Q: The target is a zeta toxin domain-containing protein from Leptotrichia.

Target sequence: MENKSFYLFAGVNGVGKTTLFNAINGDMKKSVRINSDEIVREIGKWDSETDQVKAAKIAVGLRNECMEKGNSFNEETTLTGKTILKLIDKVREKNYKLHLFYVGVGSPDISKERIKKRVADGGHHIPDEVVDKRYKESLKNFEKILKKFDNVVVYDNSVRFRTLLQIIDKKVIKIADDLPEWMENTINNNYKVLEVEDFAFVRKETFKNFREI

Starting binder: SWKDLSAFLRAAITFEIFEIMIEAKATKDKKKREKLVDILEKVADYIAGEDEEIYDNINDFIKEIKK

Modelled complex:
């Protein structure tokens, strides 16, 4: 891994981003993990706006250091707000290879239910209205940034975790036969280039050897 | 070999392994379950000696599902 890489784990709260990272943590060992929630836990309590601001400043410093040194790094994001969009553009300008793992669910209610369980197990509470707003914005931003990434995997975690889309070096190599509505709406509204039929032949030829494993 | 794959590709395949495990546990079709377990056994053979954590997870899952 000589080329510097940026790995982004994205999706609204409660969809399984952290579970995704934890499952492949070994493959991310050469990548600096930058996670504001982890930083807040290291420096203080969630009850202080000052601690959240301090954690954000620390995260910015770590990002700048990585980009100056050419270190690979990874982050989690809801993919909401303009700061993450600017970060993506900046790492592209610095010639990073960009990798996206996006996890979606069929409705914000699924996210809310999972957040309740996480809170019962000691996780951080997120108000329902914030989840609703982030759900819509996350999908809108996903649509905006999808083509900026070199490698992409999109998952649905509505009922059972499943792969919807794989893109390697900007080439589609897998598309699920039955895309959920949230994925179809996002893609169909903005990117006909991801039409399933156009890439079906490429997927079959590219993945023959993997399927035989 | 498994180690020759990029970190991104290993991650993607790891999650396909999870998908297969979930489907194998959920299905009521015995023939489908046996096919999925056969796939997991082949993947374990491919990974053997190169990633002990995933290898052990696959074999532990296979042992559990055969109970």
């Amino acid at each position: 891994m000589e080329n510097k890489s940026f790995y982004l784990f994205a999706g609204v709260n409660g969809v399984g981003k952290t579970t995704l990272f934890n499952a492949i943590n070994g493959d991310m060992k050469k990548s600096v993990r930058i996670n504001s929630d982890e930083i807040v836990r290291e420096i203080g309590k969630w009850d202080s706006e000052t601690d959240q601001v301090k954690a954000a400043k620390i995260a910015v410093g770590l990002r700048n250091e990585c980009m100056e040194k050419g270190n690979s790094f990874n982050e989690e994001t809801t993919l909401t707000g303009k700061t993450i969009l600017k970060l993506i553009d900046k790492v592209r300008e610095k010639n990073y290879k960009l990798h996206l793992f996006y996890v979606g669910v069929g409705s914000p209610d699924i996210s809310k239910e999972r957040i309740k369980k996480r809170v019962a197990d000691g996780g951080h509470h997120i108000p329902d209205e914030v989840v609703d707003k982030r759900y819509k914005e996350s999908l809108k931003n996903f649509e905006k940034i999808l083509k900026k990434f070199d490698n992409v995997v999109v998952y649905d975690n509505s009922v059972r975790f499943r792969t919807l889309l794989q893109i390697i070096d900007k080439k589609v190599i897998k598309i699920a036969d039955d895309l959920p509505e949230w994925m179809e709406n996002t893609i169909n509204n903005n990117y006909k280039v991801l039409e399933v039929e156009d890439f079906a032949f490429v997927r079959k030829e590219t993945f023959k050897n993997f399927r035989e494993i | 070999s498994w180690k020759d794959l990029s970190a991104f590709l290993r991650a993607a395949i790891t999650f396909e392994i999870f998908e297969i495990m979930i489907e194998a546990k959920a299905t009521k079709d015995k023939k489908k379950r046996e096919k999925l377990v056969d796939i997991l056994e082949k993947v374990a053979d491919y990974i053997a000696g190169e990633d002990e954590e995933i290898y052990d997870n696959i074999n532990d899952f296979i042992k559990e599902i055969k109970k």

A: All structures and binding effects here are computed, so they are plausible guesses rather than measurements.

Q: What does Ile22Gln do in the binder?

A: It is predicted to boost binding greatly and becomes the incumbent. Both side chains rest against target Arg160 from the binder's first helix, but a polar amide may suit that charged neighbour better. Binder Trp2 also gains contact with target Phe210, and binder Ala11 gains packing and a backbone hydrogen bond with target Asp27.

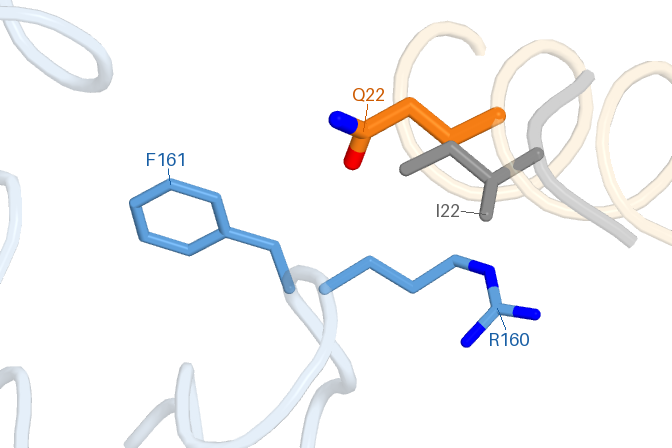
Ile22Gln is shown with the old side chain gray, the new one orange, and target Arg160 and Phe161 blue. In every panel, a dashed line is a polar contact in that particular model; the text goes by what most predictions agree on, which may be fewer bonds.

Q: And Glu19Ile, a helical turn away?

A: Predicted binding is improved, and the mutation is kept. Isoleucine gives up glutamate's hydrogen bonds to target Thr163 but still meets Tyr155, Phe161 and Arg162. That partly aromatic patch probably prefers a nonpolar partner. Meanwhile, binder Glu16 picks up a hydrogen bond to target Thr163 and loses its salt bridge to Arg203.

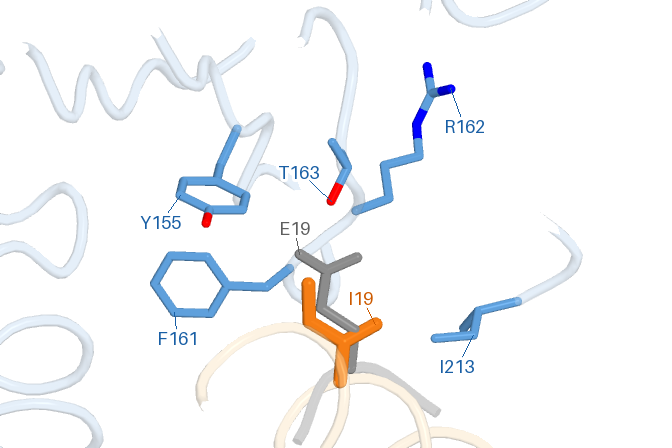
Glu19Ile is shown with target Tyr155, Phe161, Arg162 and Thr163.

Q: What about Phe8Ser/Arg10Pro/Glu23Lys?

A: Computed binding goes down sharply, and no reliable complex emerges. Serine removes the ring lying against target His99, Phe101 and Val153, proline may disrupt the helix, and lysine reverses the charge paired with target Arg160. Any of these could be responsible.

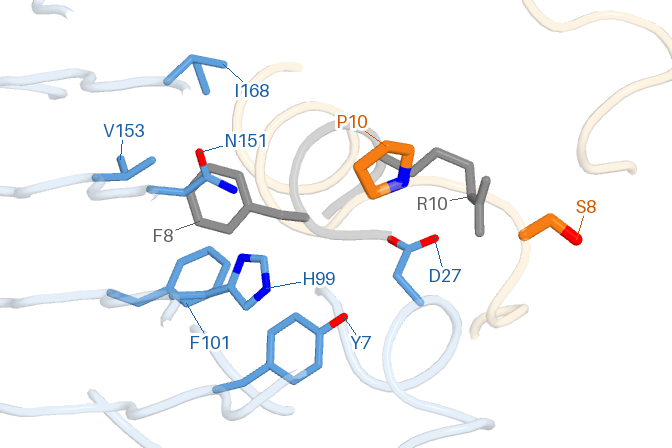
Phe8Ser/Arg10Pro is overlaid on the incumbent's pose near target Asp27, His99 and Phe101.

Q: How does Arg10Ile/Thr14Ile/Ile20Phe fare?

A: This candidate is predicted to diminish binding. Binder position 14 still touches target Ile24 but loses its hydrogen bond to Asp27, and position 10 no longer grazes that aspartate. These losses may outweigh the new contacts from binder Phe20 to target Phe210 and Ile213, though the effects cannot be separated.

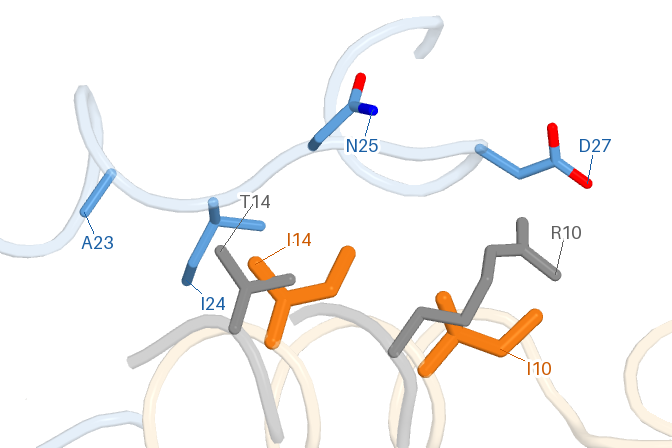
Arg10Ile/Thr14Ile is shown with target Ala23, Ile24 and Asp27.

Q: And Arg10Gln alone?

A: Predicted binding is unchanged, so the incumbent stays. Glutamine settles against target Asp27, which arginine only brushes, suggesting that the positive charge contributes little.

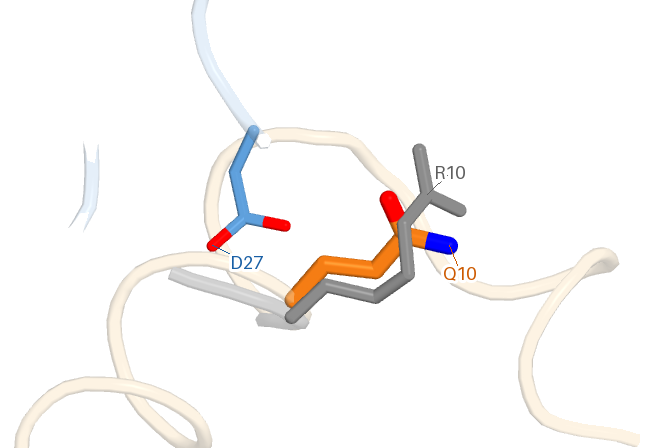
Arg10Gln is shown beside target Asp27.

Q: What happens with Ala26Ser?

A: Computed binding holds about level, and alanine stays. Alanine, late in the first helix, leans on target Arg160. Serine makes only glancing contact, with no evident benefit from its hydroxyl.

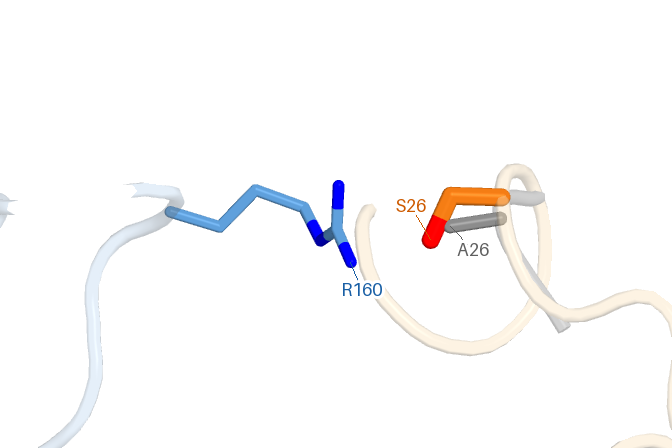
Ala26Ser is shown beside target Arg160.

Q: What about Phe8Met/Ile13Thr/Ile19Trp?

A: Predicted binding is greatly reduced, and the binder cannot be placed with confidence. Position 8 loses its ring, position 13 becomes more polar where it faces target Phe207 and Phe210, and tryptophan may crowd target Tyr155 and Phe161. No single mutation can be blamed.

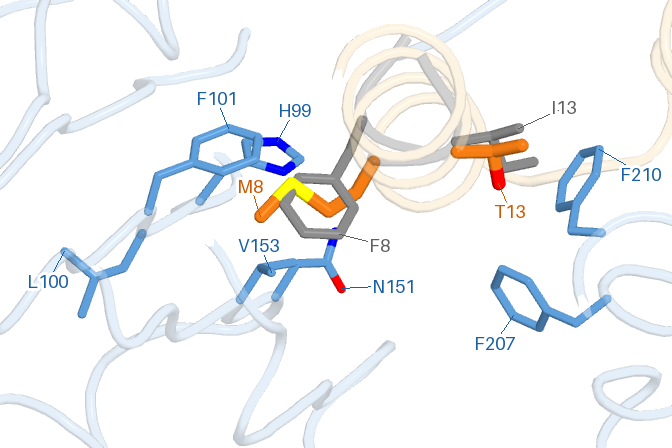
Phe8Met/Ile13Thr is shown with target His99, Phe101, Phe207 and Phe210.

Q: And Phe8Tyr?

A: Computed binding goes down. Tyrosine keeps contact with target His99, Phe101 and Asn151 and hydrogen-bonds to the Val152 backbone, but loses phenylalanine's packing against Val153 and Ile168. Accommodating the hydroxyl probably shifts the ring away from these nonpolar partners.

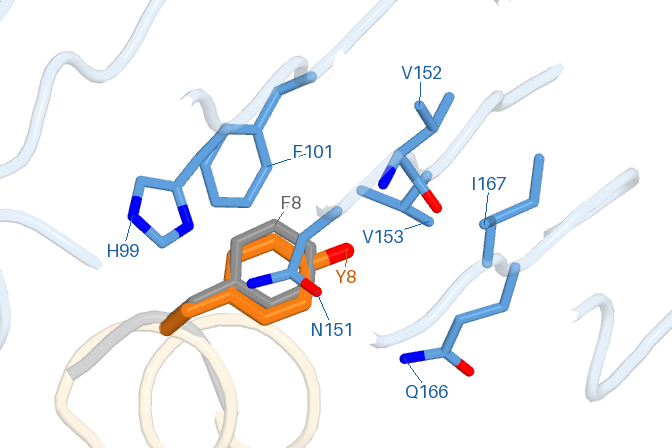
Phe8Tyr is shown with target His99, Phe101, Asn151, Val152 and Val153.

Q: What does Ile19Leu do?

A: It is predicted to diminish binding. Isoleucine reaches target Tyr155, Phe161 and Arg162, whereas leucine retains only Phe161. The two are equal in size and similarly hydrophobic, so the position of the branch seems to matter.

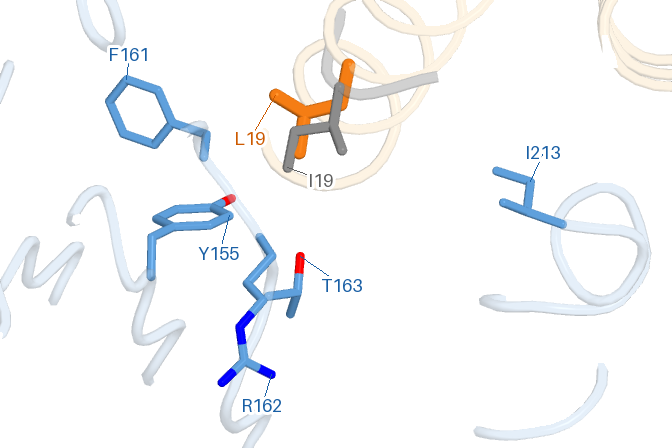
Ile19Leu is shown with target Tyr155, Phe161 and Arg162.

Q: How about Leu9Glu/Lys25Glu/Val43Ile?

A: Predicted binding is essentially unchanged, and the incumbent stays. Binder position 9 loses target Phe207 and only skims Ile168, while position 43, in the second helix, loses target Phe210. Position 25 has no stable contact either way. The lost packing may be peripheral, unless the mutations offset one another.

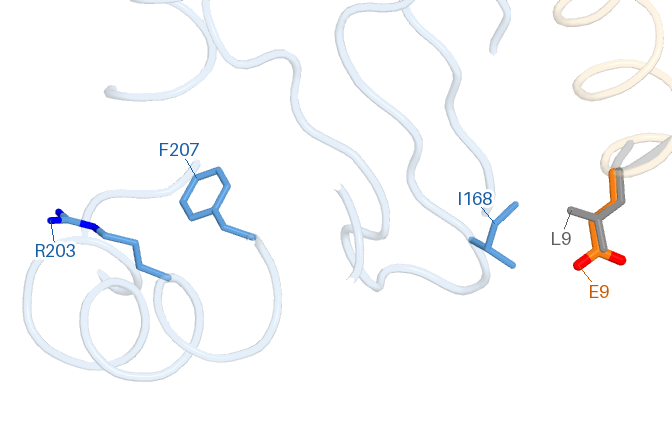
Leu9Glu is shown with target Ile168, Arg203 and Phe207.

Q: And Phe8Arg/Phe15Ile/Ile19Phe?

A: Computed binding goes down steeply, with no trustworthy bound arrangement. Arginine brings charge to the largely nonpolar site by target Phe101, position 15 loses the ring spanning target Leu20, Ile24 and Tyr155, and position 19 grows bulkier. Each could spoil the fit.

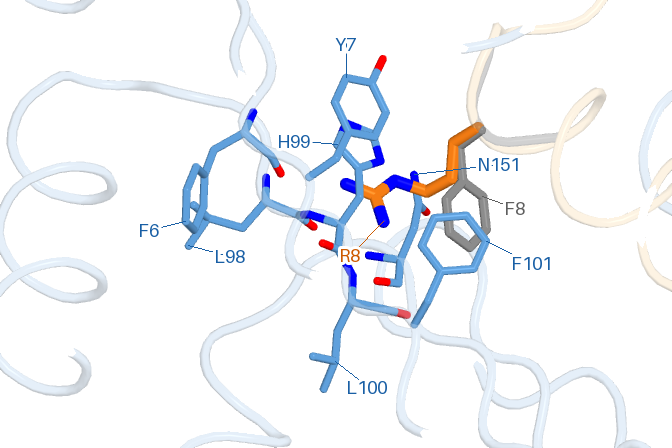
Phe8Arg is overlaid on the incumbent's pose near target His99, Phe101 and Asn151.

Q: What about Ala7Thr/Phe15Met/Val43Ala?

A: This candidate is predicted to boost binding and becomes the incumbent. Where binder Ala7 only grazes the target, threonine hydrogen-bonds to target Glu2 and lies against Tyr7. Binder Met15 keeps target Leu20, Tyr155 and Phe161 but lets go of Ala23 and Ile24. Binder Ala43 still touches target Phe210, and binder Glu53 gains a salt bridge to target Lys29. The new polar contacts could explain the gain, but the credit belongs to the set.

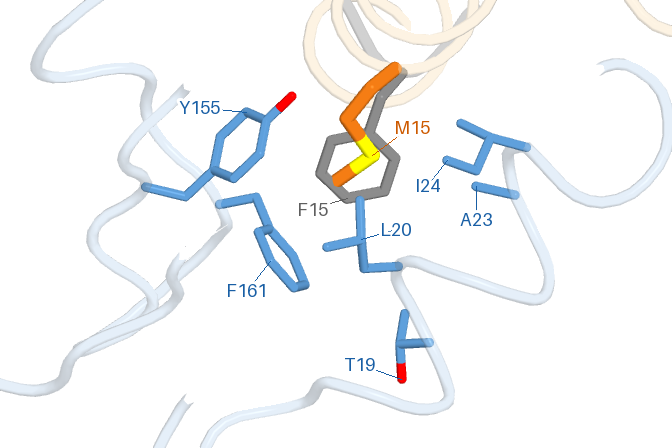
Phe15Met is shown with target Leu20, Ala23, Ile24, Tyr155 and Phe161.

Q: What does Glu50Arg do?

A: Predicted binding is reduced. Neither side chain at this binder loop position makes lasting contact with the target. Binder Ile13 loses its packing against target Phe210, but the contacts do not explain how the charge reversal would cause that.

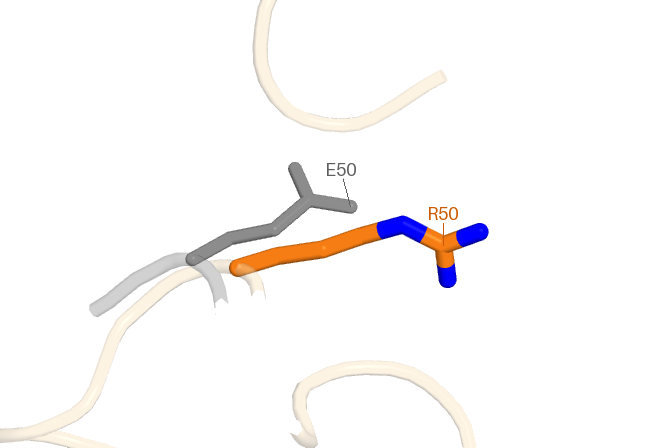
Glu50Arg is shown with no target residue close enough to draw.

Q: And Met15Arg/Phe18Glu/Tyr46Thr?

A: It is predicted to diminish binding severely, leaving the binder's placement uncertain. Charges replace both the methionine facing target Leu20, Tyr155 and Phe161 and the ring covering target Thr19 and Ala23. Burying them is probably costly. Binder Tyr46 has no persistent target contact, though replacing it could affect the second helix.

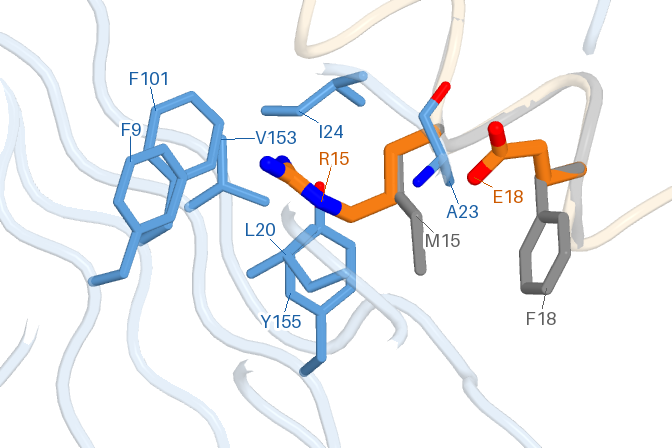
Met15Arg/Phe18Glu is overlaid on the incumbent's pose near target Leu20, Ala23 and Tyr155.

Q: How does Ile20Val fare?

A: Computed binding stays about the same, and isoleucine is retained. Valine touches target Ile213, whereas isoleucine has no consistent partner on the target, but the added contact brings no clear advantage.

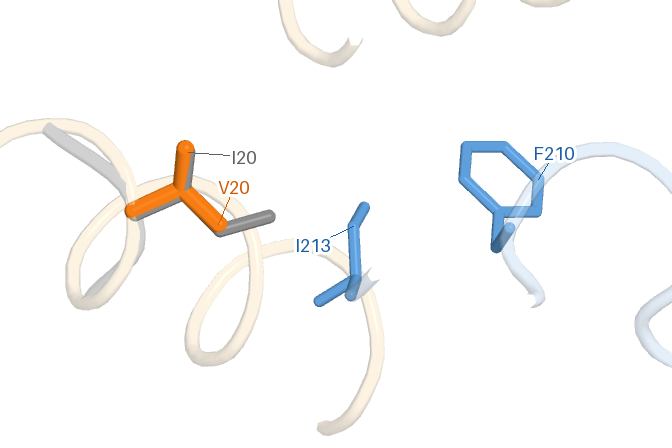
Ile20Val is shown with target Phe210 and Ile213.

Q: And Arg10Lys?

A: Predicted binding is unchanged, so arginine stays. Lysine keeps the charge and meets target Asp27 more fully, while binder Ala11 loses its packing there. As with glutamine, closer contact from position 10 seems to add little.

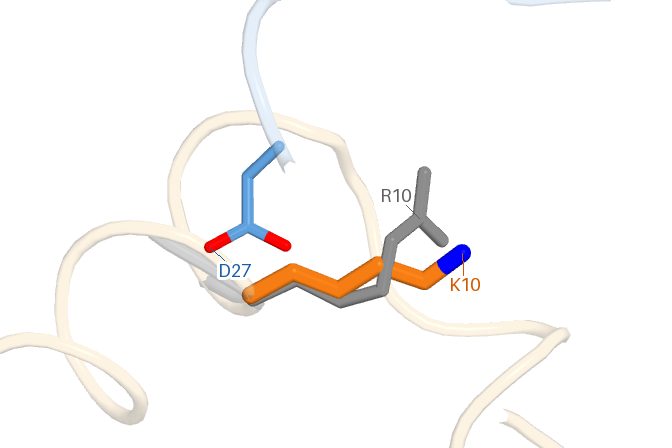
Arg10Lys is shown beside target Asp27.

Q: Which design is best overall?

A: The incumbent carrying Ala7Thr/Phe15Met/Glu19Ile/Ile22Gln/Val43Ala. Its predicted binding is greatly improved over the start, and its interface is modelled with confidence.

Final binder: SWKDLSTFLRAAITMEIFIIMQEAKATKDKKKREKLVDILEKAADYIAGEDEEIYDNINDFIKEIKK

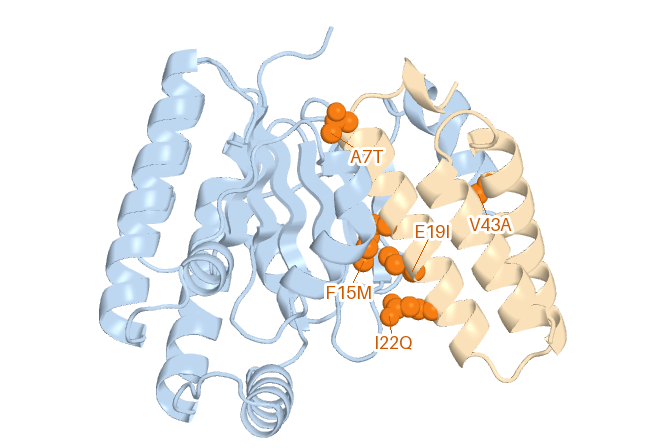
The final complex is shown with the target pale blue, the binder pale orange, and side chains that differ from the start as orange spheres.

Q: What does this target want from a binder?

A: The predictions favor a helix with a closely fitting nonpolar face. At binder position 8, phenylalanine suits the site around target His99, Phe101 and Val153 better than tyrosine. At position 19, isoleucine beats both glutamate and leucine beside target Tyr155 and Phe161. Binder Ala11, Ile13, Met15 and Phe18 extend this face, though their individual contributions are not isolated.

Around it, the predictions favor polar side chains, most clearly binder Gln22 near target Arg160. The best design also pairs binder Thr7 with target Glu2, binder Thr14 with target Asp27, binder Glu16 with target Thr163 and Gln166, and binder Glu23 with target Arg160. Position 10 tolerates glutamine or lysine, and position 26 tolerates serine.

The predictions argue against arginine at binder position 50. On the less certain evidence of combined mutations, they also disfavor charges on the nonpolar face, proline within the helix, aromatic rings at position 19, and losing the ring at position 8 or the hydroxyl at position 14.